# Side-chain changes in a minibinder against YbeY

The target was the endoribonuclease YbeY from Pseudomonadota.

Target sequence: MNEIAIQRQVSAKGLPSPASLRSFALAALPKRFGELTIRIVDESESHALNKHYRGKDKPTNVLSFQGDAALREAVLGDLVICAPVVAREAVEQNKTARAHWAHLVVHGCLHLQGYDHEQEPEAGAMEAREVRILEKLGFANPYQ

Starting binder: MKRRFGVSQGIPAAIIYYWPELSEAQRAEIEALLREYRGLEVSPANIGRAKEILRRLRRILSKN

Co-folded model of the target and the binder:
């Protein structure tokens, strides 16, 4: 079942359209995938989730929550993306907001599939895959 | 010993975050859904129901 649900808990102002967000995710997903939810939140919800699940007392740009292994063919998992953090990071990094959204959605989708960036050489393989996907979408390499 | 489905970590935290804003009916529905989800054995027969429970929880936790 190839569903991508978009849940927006913030204003749509400055965000990519739902169609754009789906296209970014589709570029990073196999032809068959379990249901993905992309939940777009403010700093308060991101902060609460990051503190509860990661022990970090601050908001963060994206959190990925894998579905249970027994469900993964039916439910891939959730991405929780903090729109204010994404906007701020895009400015700080001299990127368009659209480019930064694409990167974080692609990154999160790869994480949900079990790619790991915490250890070499897996981190290098994940980044190389991200770069290839983003280039096909028309975006520059975010790791330069 | 019976294995149970895990809940996506994002859904439980959103429950905590939104709890004060939820109605009594919404809170009761969430509690019933979570109780059912935690009672499901991991099996092919239960995958569909587990997925539907998670969809319902996400819907309740959505702003609209």
């Amino acid at each position: 079942m190839n569903e991508i649900a978009i849940q927006r808990q913030v204003s749509a102002k400055g965000l990519p359209s739902p169609a754009s967000l789906r296209s970014f995710a589709l570029a990073a997903l196999p032809k068959r995938f379990g249901e993905l939810t992309i939940r777009i939140v403010d700093e308060s919800e991101s902060h609460a989730l990051n503190k509860h699940y990661r022990g970090k007392d601050k908001p963060t740009n994206v959190l990925s929550f894998q579905g249970d292994a027994a469900l993964r063919e039916a439910v891939l998992g959730d991405l929780v993306i903090c729109a204010p953090v994404v906007a701020r990071e895009a400015v700080e990094q001299n990127k368009t907001a659209r480019a930064h959204w694409a990167h974080l959605v692609v990154h999160g989708c790869l994480h949900l599939q079990g790619y790991d960036h915490e250890q070499e050489p897996e981190a290098g393989a994940m980044e190389a895959r991200e770069v290839r996907i983003l280039e096909k979408l028309g975006f520059a390499n975010p790791y330069q | 010993m019976k294995r149970r489905f895990g809940v996506s970590q994002g859904i439980p935290a959103a429950i905590i975050y939104y709890w004060p804003e939820l109605s009594e009916a919404q809170r009761a529905e969430i509690e019933a859904l979570l109780r059912e989800y935690r009672g499901l054995e991991v099996s092919p027969a239960n995958i569909g129901r587990a997925k539907e429970i998670l969809r319902r929880l996400r819907r309740i936790l959505s702003k609209n």

All structures and binding effects described here came from computational prediction rather than laboratory experiments.

## The first helix and the binder's loops

The first mutant was G10L+N64D. Binder Gly10, in the first helix, only grazed target Phe65, and Asn64, at the C-terminus, had no lasting contact. In terms of predicted binding, the pair was a large improvement over the start. Leu10 packed against target Leu49, Phe65, Asp78 and Val80, probably filling a mostly hydrophobic hollow. Asp64 lay against target Arg8 and hydrogen-bonded to its backbone, while binder Ala13 traded target Tyr53 for His52. Either mutation could have contributed, and both were carried forward in the running best.

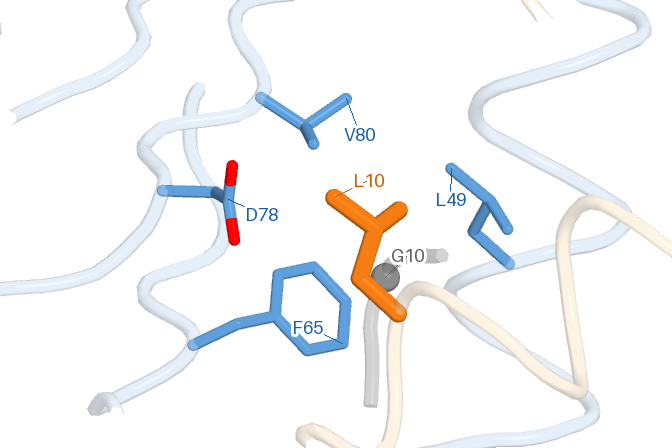
G10L beside target Leu49, Phe65, Asp78 and Val80, with the old side chain gray, the new one orange and target residues blue. Each close-up shows one of several predicted models, with close polar atoms joined by dashes; the text counts only contacts that most of the models share.

F5Y+Q9W+V42Y introduced three aromatic side chains. Binder loop residues Phe5 and Val42 both touched target Ala70, Phe5 also reached Leu71, and binder Gln9 rested on target Tyr53 and Phe65. The mutations seemed to hurt modelled binding badly. All three replacements kept the same partners, so the contacts did not explain the loss.

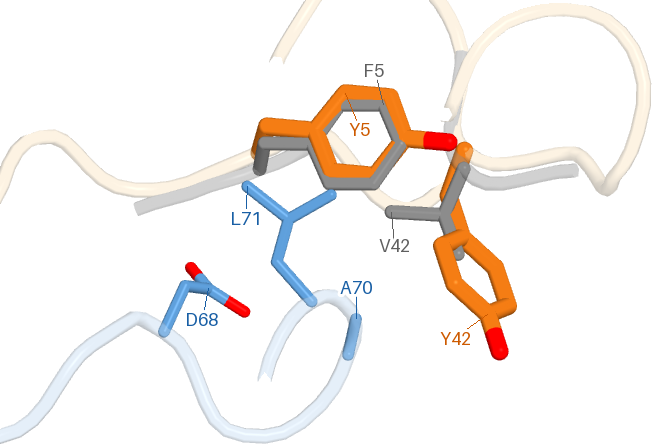
F5Y and V42Y near target Asp68, Ala70 and Leu71.

G6P+K51R altered a loop glycine whose backbone hydrogen-bonded to target Asp68, and a third-helix lysine lying on target Glu35, Ala74 and Val75. According to the structural model, the pair sharply decreased binding. No reliable bound arrangement emerged. Proline lacks an amide hydrogen and restricts the backbone, so it may have disrupted the loop's hold on the target.

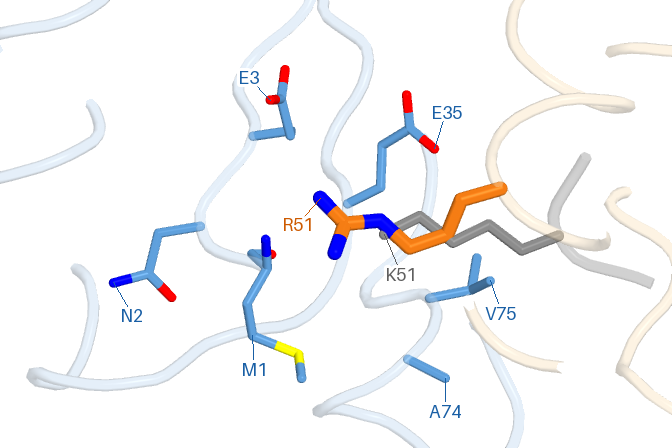
K51R near target Glu3, Glu35, Ala74 and Val75.

## The third helix and the hydrophobic contacts

In S8G+R55K+R58W, binder Ser8 had only brushed the target. Arg55 had formed salt bridges with target Glu3 and Glu35, while Arg58 bridged to target Asp78, packed on Thr37 and made a backbone hydrogen bond with Gln7. For predicted binding, this was a long step backward from the running best. Gly8 lost contact, and Lys55 bridged only to target Glu3, although binder Lys51 picked up Glu35. Trp58 lay against target Gln7, Arg39 and Asp78, but a neutral ring could not replace the charge pairing, a plausible cost.

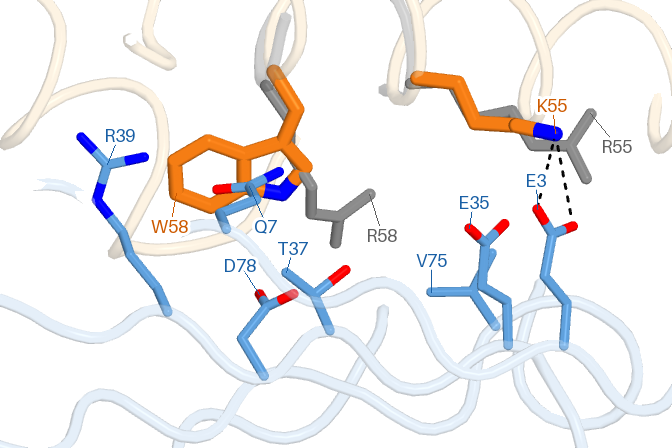
R58W and R55K near target Glu3, Gln7, Glu35, Thr37 and Asp78.

Q9K+L10A+K51R changed the binder's contacts with target Tyr53 and Phe65, the Leu49 hollow and the Glu35 region, respectively. The combination appeared to weaken computed binding greatly. Lys9 added a backbone hydrogen bond with target Tyr53, and Arg51 a salt bridge with Glu35. However, Ala10 no longer reached target Leu49 or Val80, and binder Ala13 and Tyr17 also lost contacts. The new polar bonds probably could not repay the lost packing.

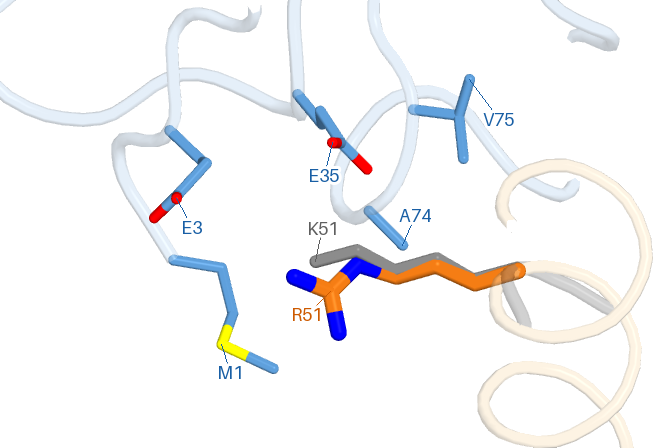
K51R beside target Glu3, Glu35, Ala74 and Val75.

L10N+R58Y replaced the leucine in the hollow and the arginine paired with target Asp78. The model predicted a steep fall in binding and could not place the binder confidently. A polar amide among hydrophobic neighbors and a missing positive charge were both plausible causes.

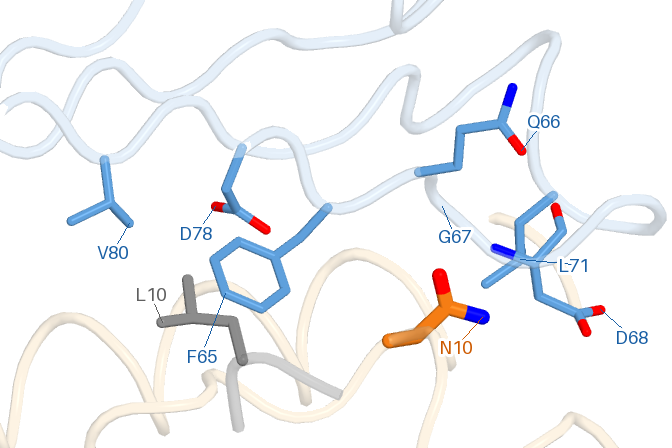
L10N overlaid on the earlier design's pose, near target Phe65, Asp78 and Val80.

F5I+V42W+K63M changed two binder residues touching target Ala70, plus Lys63, which lay against target Gln9 and shared a backbone hydrogen bond with it. In predicted binding, the mutant fell far behind the running best. Its position on the target was uncertain, leaving no contacts to explain why.

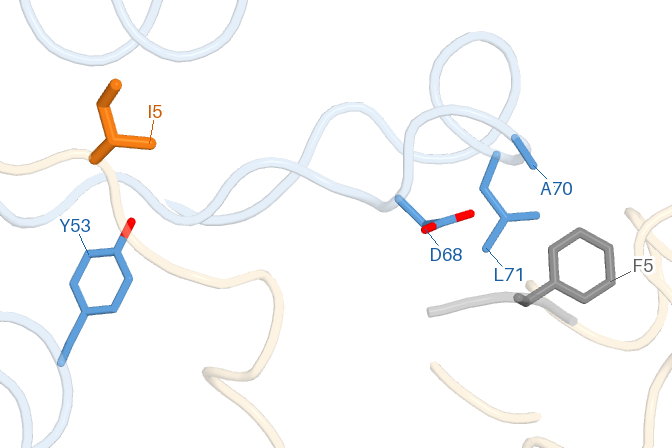
F5I overlaid on the earlier design's pose, near target Asp68, Ala70 and Leu71.

Y17L+K51R paired the arginine substitution near target Glu35 with a first-helix mutation. Binder Tyr17 had covered target Ser44, Glu45 and Ala48, hydrogen-bonding to Ser44 and the Glu45 backbone. The pair seemed very harmful to modelled binding. Leu17 touched only target Glu45, and Arg51 only Ala74 and Val75. Leucine has neither tyrosine's reach nor its hydroxyl, which likely mattered on this partly polar helix.

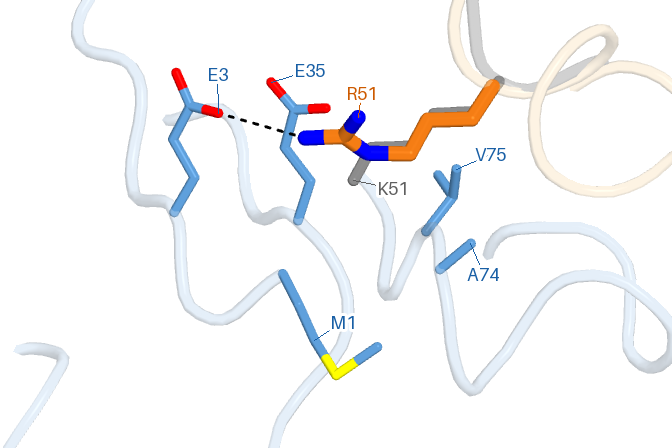
K51R with target Glu3, Glu35, Ala74 and Val75.

F5Y+Q9E+A32E revisited binder Phe5, on target Ala70 and Leu71, and binder Gln9, on target Tyr53 and Phe65. Ala32, in the second helix, had no steady contact. According to the model, binding was essentially unaffected, and the running best stayed. Tyr5 and Glu9 kept their partners, and Glu32 remained off the interface. This apparent tolerance of Tyr5 suggested that Trp9 or Tyr42 had caused the earlier aromatic mutant's loss.

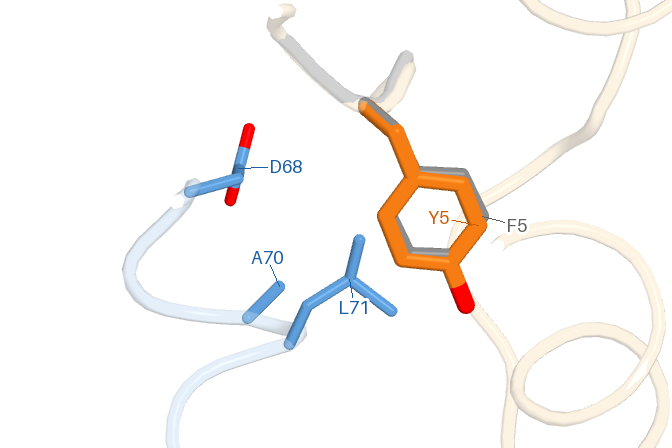
F5Y near target Asp68, Ala70 and Leu71.

## Charged and hydrogen-bonding positions

I16L+V42I+R58E combined conservative changes at binder Ile16, which skimmed target His52, and Val42, on target Ala70, with a charge reversal opposite target Asp78. In terms of predicted binding, it was a major setback. No dependable complex was obtained. Repulsion between binder Glu58 and target Asp78 was the likeliest explanation, though that mutation was not tested alone.

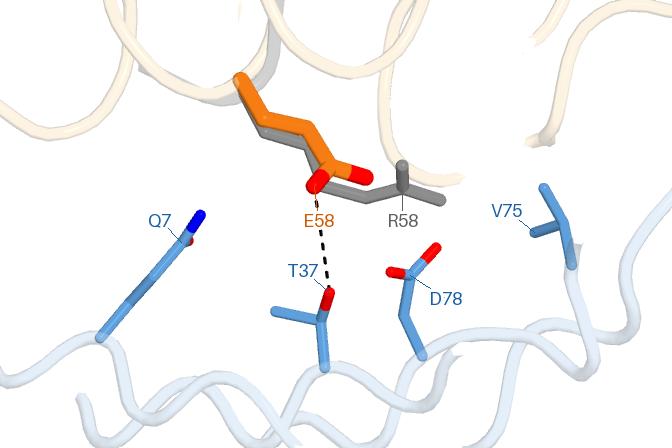
R58E near target Gln7, Thr37, Val75 and Asp78.

A50G+R55V+D64L replaced the binder residues contacting target Leu71, the Glu3 and Glu35 pair, and Arg8, respectively. These mutations appeared to damage computed binding severely, and the binding mode became unclear. Valine could not form salt bridges, leucine offered no polar side chain, and glycine may have loosened the third helix.

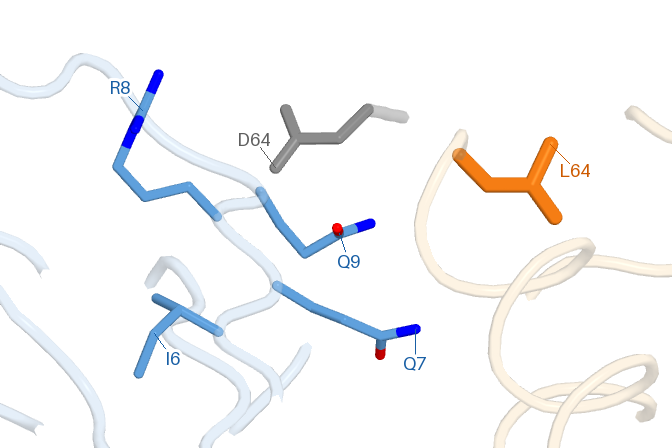
D64L overlaid on the earlier design's pose, near target Gln7, Arg8 and Gln9.

Y17T+K51M removed the tyrosine spanning target Ser44, Glu45 and Ala48, and the lysine beside target Glu35. The model indicated much weaker binding and gave no trustworthy placement. Threonine was probably too short to substitute for tyrosine, and methionine gave up a positive charge near an acidic patch.

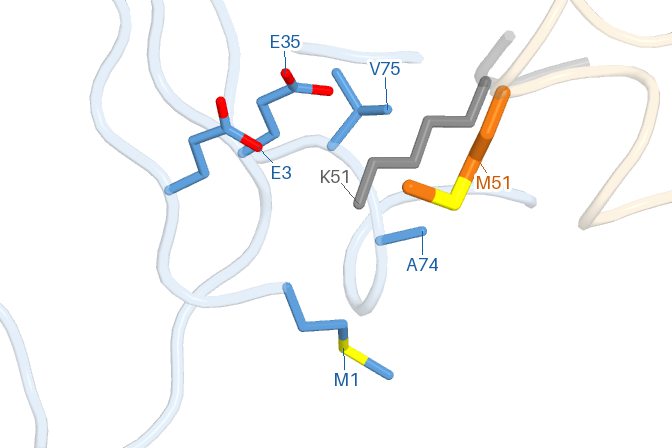
K51M near target Glu3, Glu35, Ala74 and Val75.

In Y18F+R59Q+K63A, binder Tyr18 had hydrogen-bonded to target Gln9, Arg39 and Glu45. Arg59 had barely met target Gln7, and Lys63 had held target Gln9. For predicted binding, the mutant was a step backward. Phe18 packed on target Arg39 and Glu45 without hydrogen bonds, Gln59 stayed peripheral, and Ala63 hardly reached target Gln9. Losing the hydroxyl's network or the lysine's contact could each account for the decline.

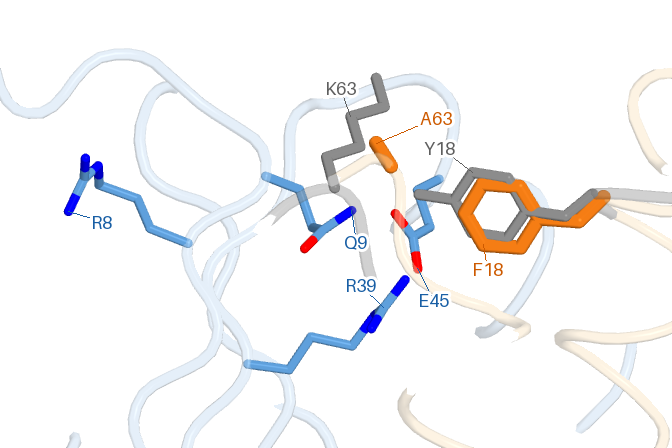
Y18F and K63A near target Arg8, Gln9, Arg39 and Glu45.

## Packing around target Leu49 and Arg39

L10H+A13R+L61M altered the binder's leucine in the hollow, its alanine against target His52, and Leu61, which shared a backbone hydrogen bond with target Arg39. The set seemed to hurt predicted binding heavily. No convincing complex formed in the model. Histidine may have been too polar for the hollow, or arginine too bulky for alanine's place.

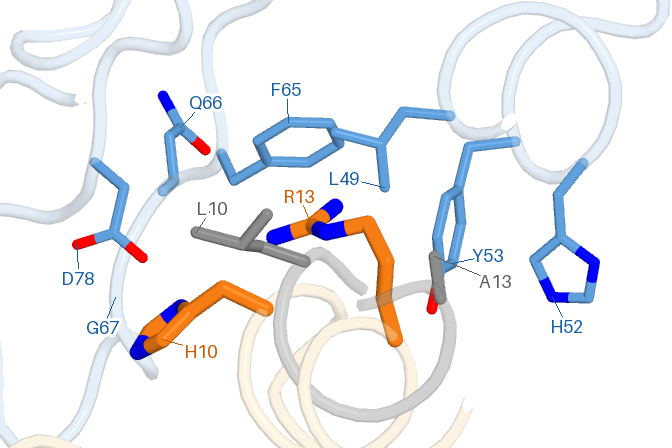
L10H and A13R near target Leu49, His52, Tyr53, Phe65 and Asp78.

L54Q+R58Y+L61V changed binder Leu54, which lightly touched target Leu71, along with the partners of target Asp78 and Arg39. According to the model, binding dropped markedly, with no well-defined docking position. Loss of the Arg58 salt bridge was again a suspect, although a polar residue at position 54 might also have disturbed the binder's fold.

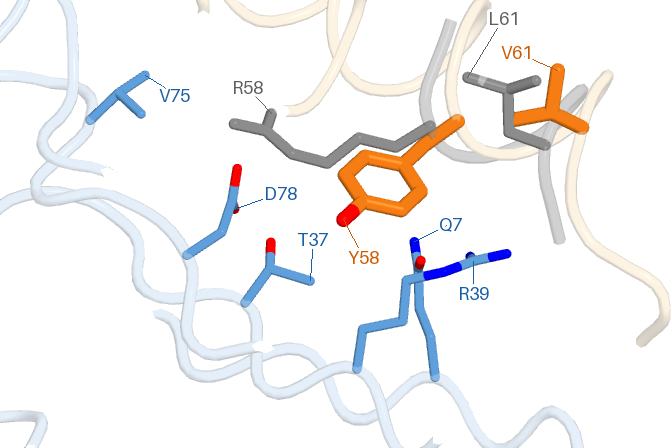
R58Y and L61V near target Gln7, Thr37, Arg39 and Asp78.

Q9K+A14L+K51R changed binder Gln9, on target Tyr53 and Phe65; Ala14, which scarcely reached target Leu49; and Lys51, on target Glu35, Ala74 and Val75. In terms of predicted binding, it improved on the running best, and all three mutations were carried forward. Lys9 kept both partners, Arg51 retained target Ala74 and Val75, and Leu14 packed on target Arg39 and Leu49. Because Q9K and K51R had fared badly alongside L10A, the contrast pointed to the value of leucines against target Leu49, without isolating A14L.

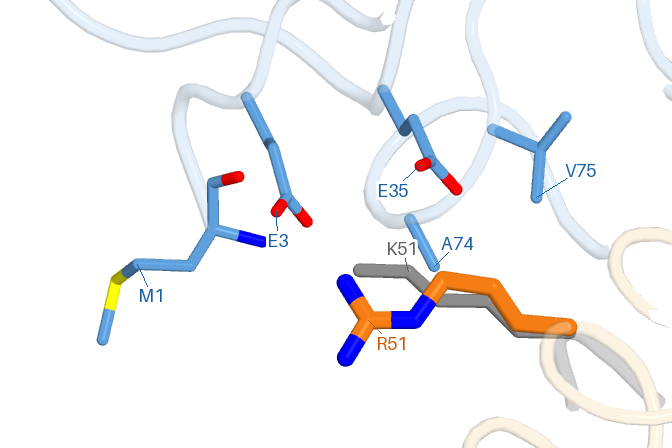
K51R alongside target Glu3, Glu35, Ala74 and Val75.

F5Y+L10Q+A13S put more polar groups where the binder met target Ala70 and Leu71, the hollow, and His52. The mutations seemed to hurt modelled binding. Tyr5 kept its contacts, while Gln10 and Ser13 gained hydrogen bonds to target Asp78 and His52, respectively. But Gln10 missed target Leu49 and Val80, and Lys9 slipped off target Phe65. Hydrogen bonds again appeared a poor exchange for hydrophobic packing.

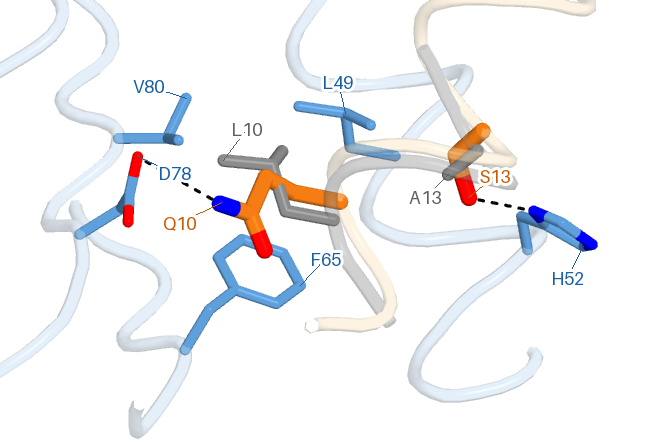
L10Q and A13S near target Leu49, His52, Phe65, Asp78 and Val80.

L10Y+S62N enlarged the residue in the hollow and changed binder Ser62, which had grazed target Gln7, Gln9 and Arg39. The model predicted decreased binding. Tyr10 kept leucine's partners and added target Arg39, and Asn62 packed on target Gln7 and hydrogen-bonded to Gln9. Binder Lys9 again lost target Phe65. The ring may have crowded the site, but the contacts gave no clear explanation.

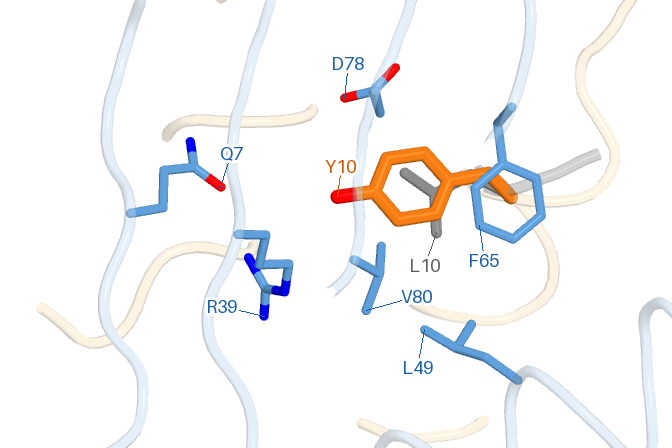
L10Y near target Arg39, Leu49, Phe65, Asp78 and Val80.

## What the target favors

The best design carried Q9K+G10L+A14L+K51R+N64D. It was predicted to bind far better than the start, with a confidently modelled interface.

Final binder: MKRRFGVSKLIPALIIYYWPELSEAQRAEIEALLREYRGLEVSPANIGRAREILRRLRRILSKD

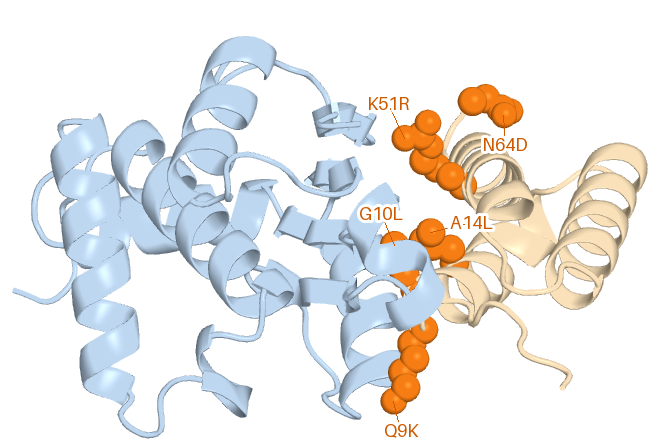
The final complex, with the target pale blue, the binder pale orange and side chains differing from the start as orange spheres.

The predictions favored leucine at binder position 10, against target Leu49, Phe65 and Val80, with a second leucine at 14 beside target Leu49 and Arg39. They favored tyrosines at 17 and 18, packing and hydrogen-bonding around target Glu45, and arginines at 55 and 58, facing target Glu3, Glu35 and Asp78. Binder Gly6, Leu61, Lys63 and Asp64 supplied hydrogen bonds involving backbone atoms, while Phe5, Val42, Ile47 and Ala50 covered target Ala70 and Leu71. Binder position 9 appeared to accept either charge, and 51 lysine or arginine.

The predictions argued against small, polar or aromatic residues at binder position 10, shorter side chains at 17, loss of the hydroxyl at 18, loss of positive charge at 55 or 58, proline at 6 and bulky rings at 42. Since every mutant combined several mutations, these preferences remained inferences.